Client: Which surface of the target does this minibinder cover?

Consultant: A mostly helical face of NusB, a transcription antitermination protein from a Rhodospirillaceae bacterium, where exposed phenylalanines lie among polar and charged side chains. The structures and effects we discuss are computed, not measured, and real binding may differ.

Client: The target is: MTNNRRQRQLARLAAVQALFQLEANGQTAASVIHEFKEFRLNQATREQEVTSVDRALFSQIVASVDREIRELDTKIEGVLVGGWTILRLDPTSRALLRAACFELKGSSVPARVIIKEYVDIAGGFGGKEETAFVNAALDTLARKIRQEEMSKRAEEGG

The 92-residue starting binder is: MDDRERRAVKRLFRLQDRVMTLAYLARQAEQRGDPEEARRYRSRLREALADYRELLASILASGASDDAWRLVLRAQEFFASRFKPIEELARR

Backbone model:
Amino acid sequence: MTNNRRQRQLARLAAVQALFQLEANGQTAASVIHEFKEFRLNQATREQEVTSVDRALFSQIVASVDREIRELDTKIEGVLVGGWTILRLDPTSRALLRAACFELKGSSVPARVIIKEYVDIAGGFGGKEETAFVNAALDTLARKIRQEEMSKRAEEGG
Amino acid sequence: MDDRERRAVKRLFRLQDRVMTLAYLARQAEQRGDPEEARRYRSRLREALADYRELLASILASGASDDAWRLVLRAQEFFASRFKPIEELARR
Repeated sequence: MTNNRRQRQLARLAAVQALFQLEANGQTAASVIHEFKEFRLNQATREQEVTSVDRALFSQIVASVDREIRELDTKIEGVLVGGWTILRLDPTSRALLRAACFELKGSSVPARVIIKEYVDIAGGFGGKEETAFVNAALDTLARKIRQEEMSKRAEEGG
Repeated sequence: MDDRERRAVKRLFRLQDRVMTLAYLARQAEQRGDPEEARRYRSRLREALADYRELLASILASGASDDAWRLVLRAQEFFASRFKPIEELARR
């Protein structure tokens, strides 16, 4: 049970790394996905000799973000302070926000789950300031992209 | 890139991925309030970091091919950007 959640989280972690690499190197999405499947989607700990990554979710995130990048960047820029372009963000935060924004836009996973999972990834990579920024940006993105869902939760949590 | 070099690059990537996953799991354990589990993951993280540094140094000392360098540099841009926070986590 928790193994499936871990597999999806490892897929998200790998997707953020792949999206960073895609942008940094100018590779095609197909090339990055192939490289990761050959070299990078492996067991992660000695306690778990084989730790499966959800390869379908990984491929979906990387390919879809690459295909939809202009739309995703426009949505992300809509929540940045002072009209900042996404290019002023740290490259790791940029990759992370792109992946999370895609899931908010296109996944049936509840927004609160998507936000938590990507904030946890940000916490694994960076400090408290970066994590707080990601949390605030994703909360605002979710309120814009998933307006009806976020309204209902506000009333129920109330 | 010959078979020996290909195997070394694959090992390096597996160690890099292991480092990233152990860092993530250690921080997750801290957030859950499980300091014993966090300590175990940090201990394994320290080992993985040492193994990574040793293997990277060995590959560089052997005069890595251009193909191997391109693969390593692609992977390390992401890892290098996060390396300082991961080392700090490992020291806790």

In binder helix 1, R18 grazes target A44, while Y24 hydrogen-bonds to target Q9 and rests on D120 and I121. How does R18L/Y24L compare?

Consultant: Predicted affinity is much higher, making this the reference, the best design so far. L18 has no steady contact; L24 fits against target Q9, D120 and I121, and binder Q28 gains a hydrogen bond to target D120. Leucine may fit this patch better, though neither substitution is isolated.

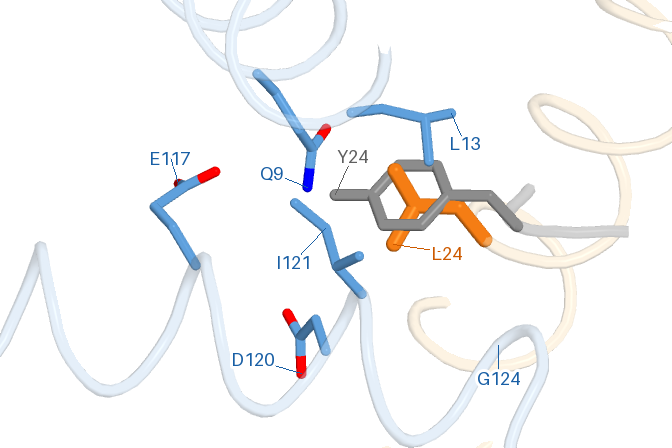
Y24L near target Q9, D120 and I121, with the old side chain gray, the new orange and target residues blue. Dashes in these pictures mark polar contacts in a single prediction; the text counts only contacts that most of the models share.

Client: Binder F78, in helix 3, nestles among target Q17, F20, T92 and F125. Is F78M stronger, weaker or unchanged?

Consultant: Much weaker, by prediction. Methionine reaches the same residues, so the ring's shape and aromatic character probably matter.

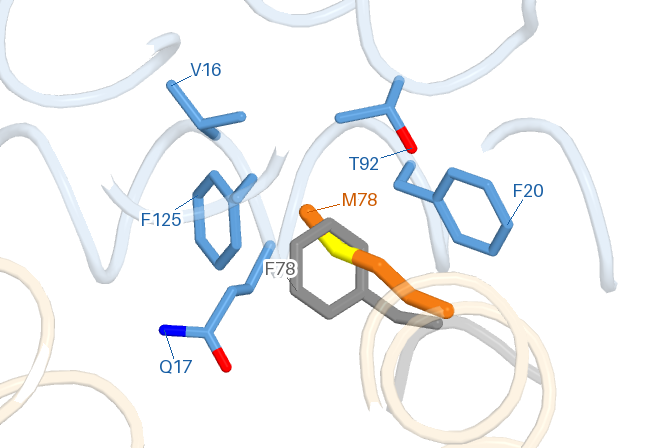
F78M among target Q17, F20, T92 and F125.

Client: Binder Q31 hydrogen-bonds to target K116, and binder L89 skims target G124. True or false: Q31Y/L89V binds less well.

Consultant: True, with a large predicted loss. Y31 finds no steady partner, V89 remains peripheral, and binder R82 loses its salt bridge to target D90. The lost polar contacts may contribute.

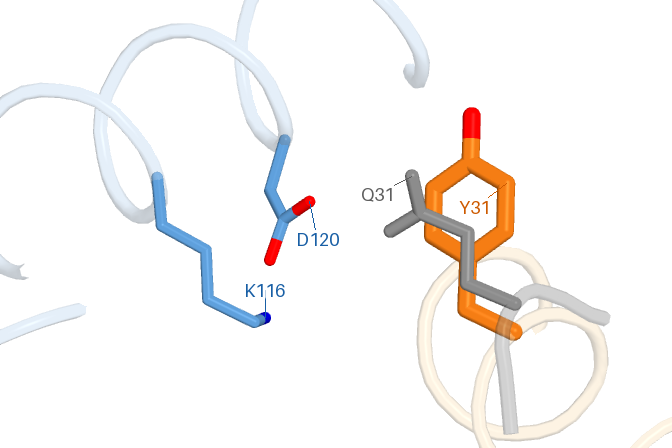
Q31Y beside target K116 and D120.

Client: Binder R44, in helix 2, forms a salt bridge with target E49. Is R44Y a good idea or a bad one?

Consultant: Bad; predicted binding drops. Tyrosine leans on target R46, which apparently cannot replace the charge pair.

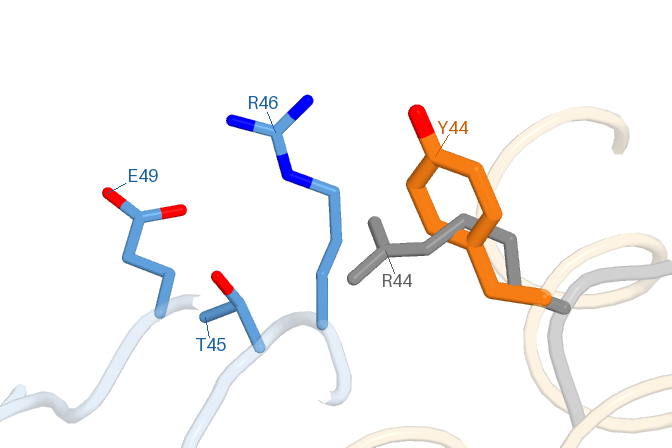
R44Y near target R46 and E49.

Client: Binder R74 pairs with target E35 and lies along Q21, N25 and Q27. Does replacing both it and R44, in R44Q/R74Y, strengthen the hold?

Consultant: No, modelled binding gets much weaker. Q44 only brushes the target, and Y74 meets target A24 and N25. Both salt bridges vanish, a likely cause.

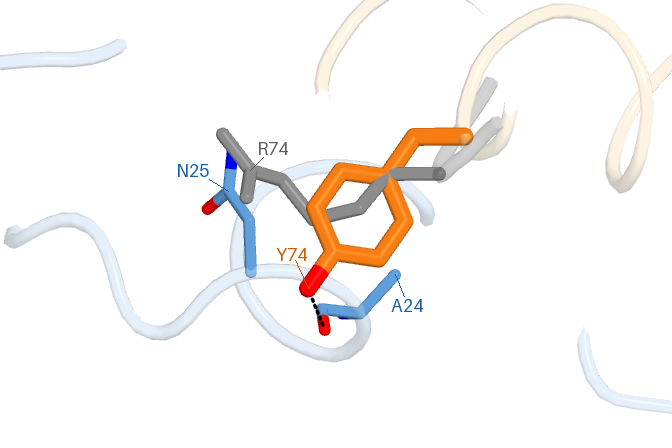
R74Y near target A24 and N25, with the old binder overlaid on the new pose.

Client: Binder L18 has no steady partner, while L24 touches target Q9, D120 and I121. Is L18F/L24Y an improvement?

Consultant: No, a large predicted regression. The binder cannot be placed reliably, so contacts offer no explanation.

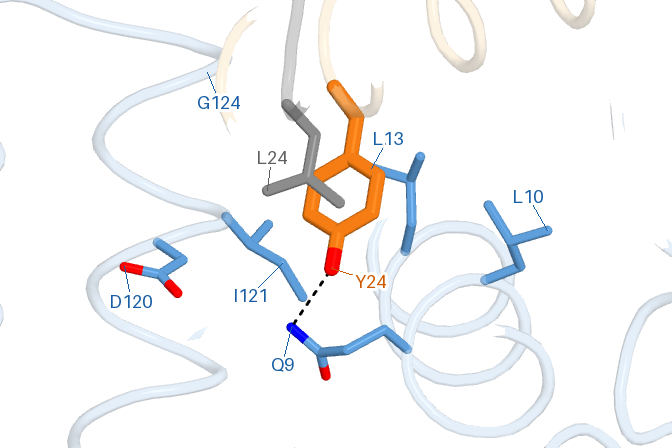
L24Y near target Q9, D120 and I121.

Client: Binder A23 just reaches target G124, and F78 sits against target F20 and F125. Imagine A23V/F78A: how does affinity compare?

Consultant: It is expected to fall far below the reference. V23 meets target G124, but A78 touches only target F20 and Q21, giving up Q17, T92 and F125. Given F78M, the missing ring is the likelier cause.

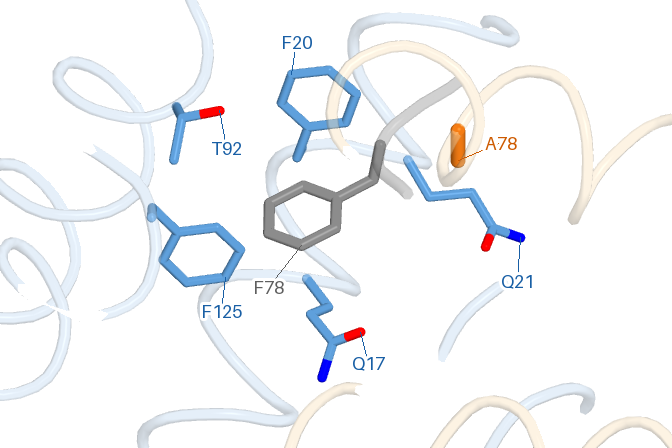
F78A among target Q17, F20, Q21, T92 and F125.

Client: Binder E77 lightly contacts target F20, A24 and N25, as binder A23 does target G124. Where does A23Q/E77D belong: stronger, weaker or unchanged?

Consultant: Weaker, as modelled. Q23 settles against target G124 and D77 against target F20, but binder R27, Q28 and R82 lose contacts, perhaps outweighing those gains.

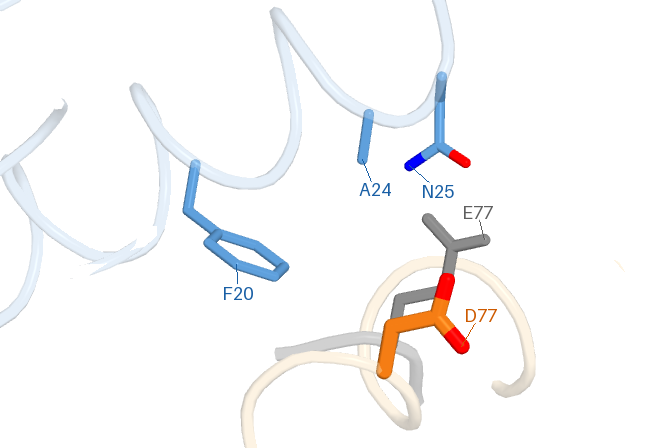
E77D beside target F20, A24 and N25.

Client: Binder P85, in helix 3, hardly reaches target F125. True or false: P85H binds less well.

Consultant: False; it is predicted to bind better and becomes the reference. Histidine lies against target F125 and G126, although binder Q31 loses its hydrogen bond. The added packing may help, as may removing a proline from a helix.

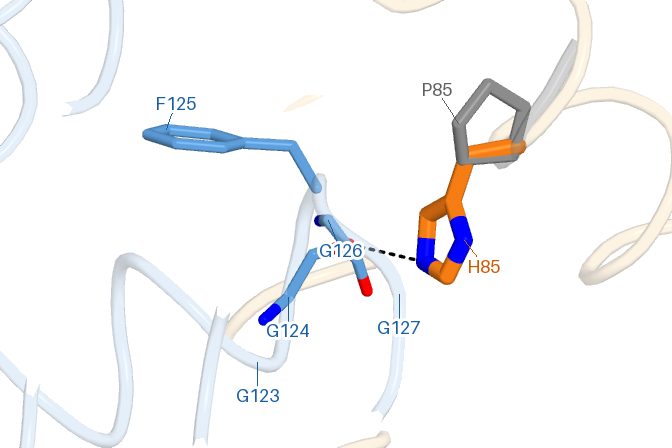
P85H beside target F125 and G126.

Client: With binder H85 on that patch and L15 lacking a steady contact, is L15R/H85N a good idea or a bad one?

Consultant: Neither; predicted binding holds steady, and the reference stays. R15 finds no lasting partner. N85 touches target F125 and hydrogen-bonds to its backbone, which may compensate for the lost ring.

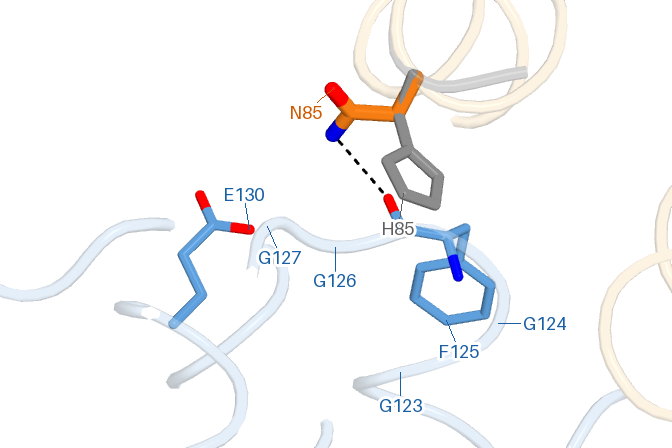
H85N near target F125 and G126.

Client: Binder V9 and F13 both rest on target F39, and F13 also on target R40. Does V9L/F13R strengthen binding?

Consultant: No, computed binding weakens sharply. L9 loses touch, and R13 pairs with target E35 but approaches the positive R40. Binder M1 and K10 also leave target F39. Repulsion and lost packing plausibly combine.

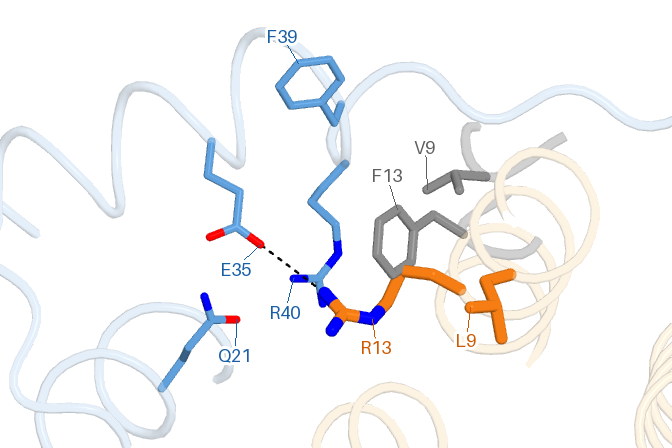
V9L/F13R around target E35, F39 and R40.

Client: Binder L24 contacts target D120 and I121, and binder H85 covers target F125 and G126. Is L24Y/H85V an improvement?

Consultant: No, a steep predicted regression. Y24 hydrogen-bonds to target Q9 but leaves I121, and V85 keeps only target G126. Binder R27 and Q28 lose their polar links to target D120. Tyrosine may crowd this patch, though valine could share the blame.

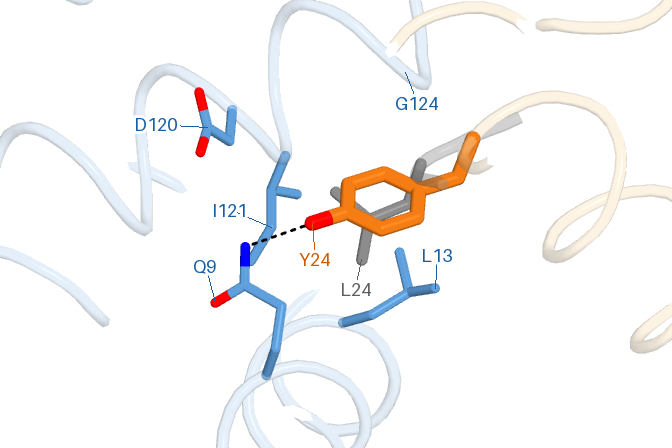
L24Y beside target Q9, D120 and I121.

Client: Binder L25 lies against target R6 and T45. How would affinity compare with only L25F changed?

Consultant: It is predicted to be comparable, so leucine stays. Phenylalanine touches target R6 and L10, seemingly an even trade.

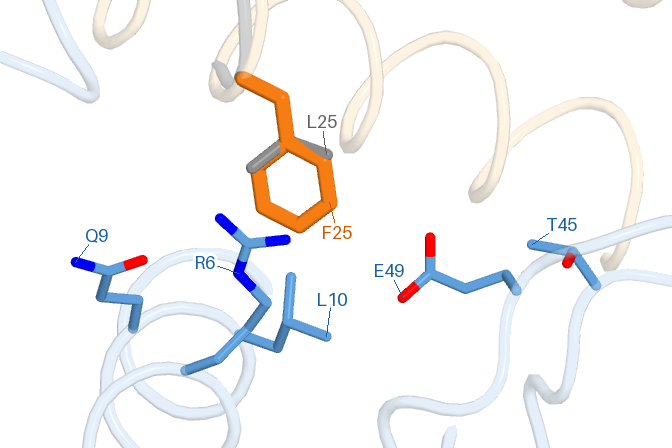
L25F near target R6, L10 and T45.

Client: Binder K10 leans on target F39. Is K10I stronger, weaker or unchanged?

Consultant: Much weaker, in the prediction. Isoleucine still meets target F39, but binder V9 no longer does, and binder R27 loses its salt bridge. These contacts don't fully explain so large a drop.

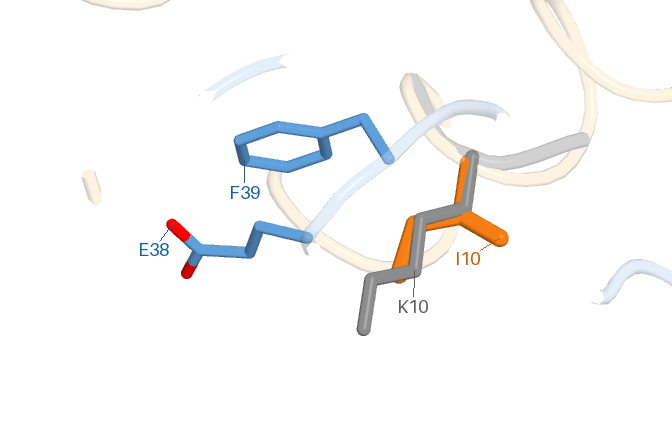
K10I beside target E38 and F39.

Client: Binder R74 bridges to target E35 beside Q21, N25 and Q27. True or false: R74Y alone binds less well.

Consultant: True, and the expected loss is large. Tyrosine retains only target N25, suggesting that this polar patch needs arginine's reach and charge.

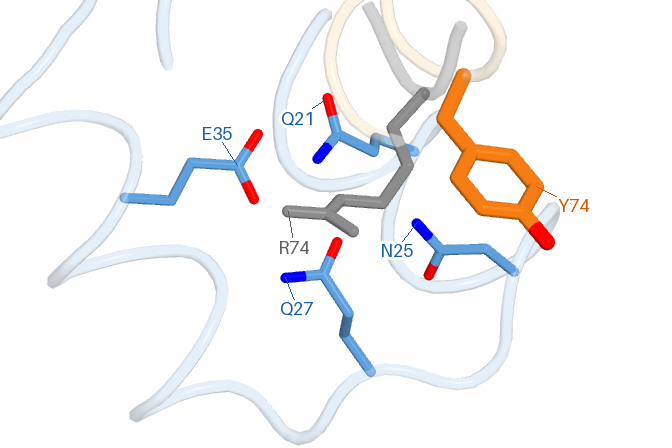
R74Y among target Q21, N25, Q27 and E35.

Client: Binder R27 pairs with target D120 and lies over G123 and G124, while binder E77 grazes target F20, A24 and N25. Is R27Y/E77Q a good idea or a bad one?

Consultant: Good; predicted affinity rises, and this variant becomes the reference. Y27 covers target D120 and G123, and Q77 hydrogen-bonds to target N25. Either gain might offset the lost salt bridge and binder R82's lost contacts with target D90 and T92.

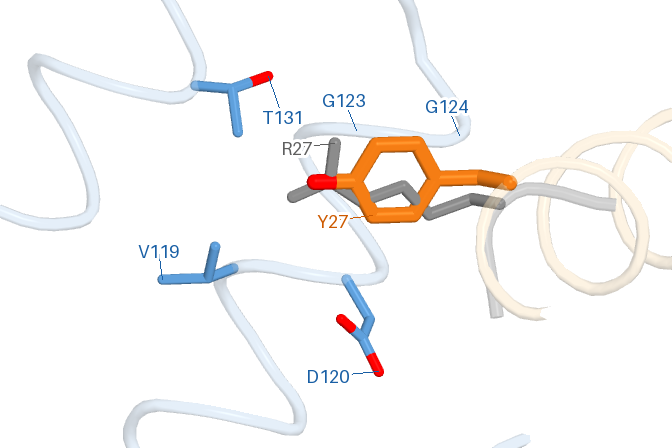
R27Y near target D120, G123 and G124.

Client: Which design is best overall?

Consultant: The one carrying R18L/Y24L/R27Y/E77Q/P85H, predicted to bind far better than the start, with a confidently modelled interface: MDDRERRAVKRLFRLQDLVMTLALLAYQAEQRGDPEEARRYRSRLREALADYRELLASILASGASDDAWRLVLRAQQFFASRFKHIEELARR

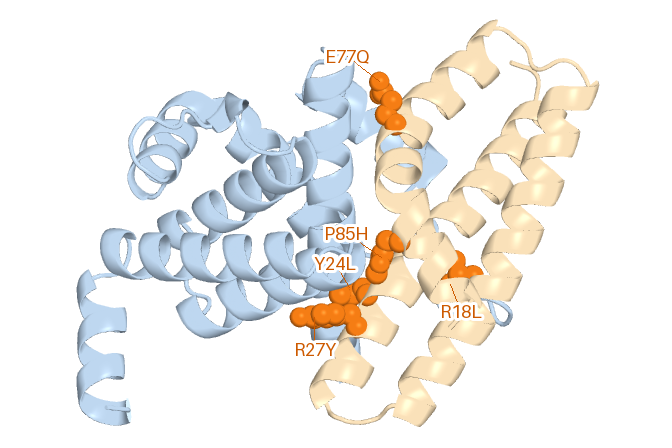
The final complex, with the target pale blue, the binder pale orange and substituted side chains as orange spheres.

Client: What does this target want from a binder?

Consultant: On binder helix 3, the predictions favor an aromatic F78 against target F20 and F125, and a long, positive R74 reaching target E35. Histidine beats proline at binder position 85, and asparagine appears to serve too. On helix 2, they favor keeping R44 paired with target E49.

On helix 1, they favor V9, K10 and F13 around target F39, and leucine at 24 against target D120 and I121, while position 25 accepts leucine or phenylalanine. Support for binder V9, F13, L24, Y27 and Q77 comes only from paired substitutions.

They disfavor removing the ring at binder position 78, putting tyrosine at 44 or 74, or putting isoleucine at 10. Less certainly, they also disfavor tyrosine at 24 or 31, and a positive charge beside target R40.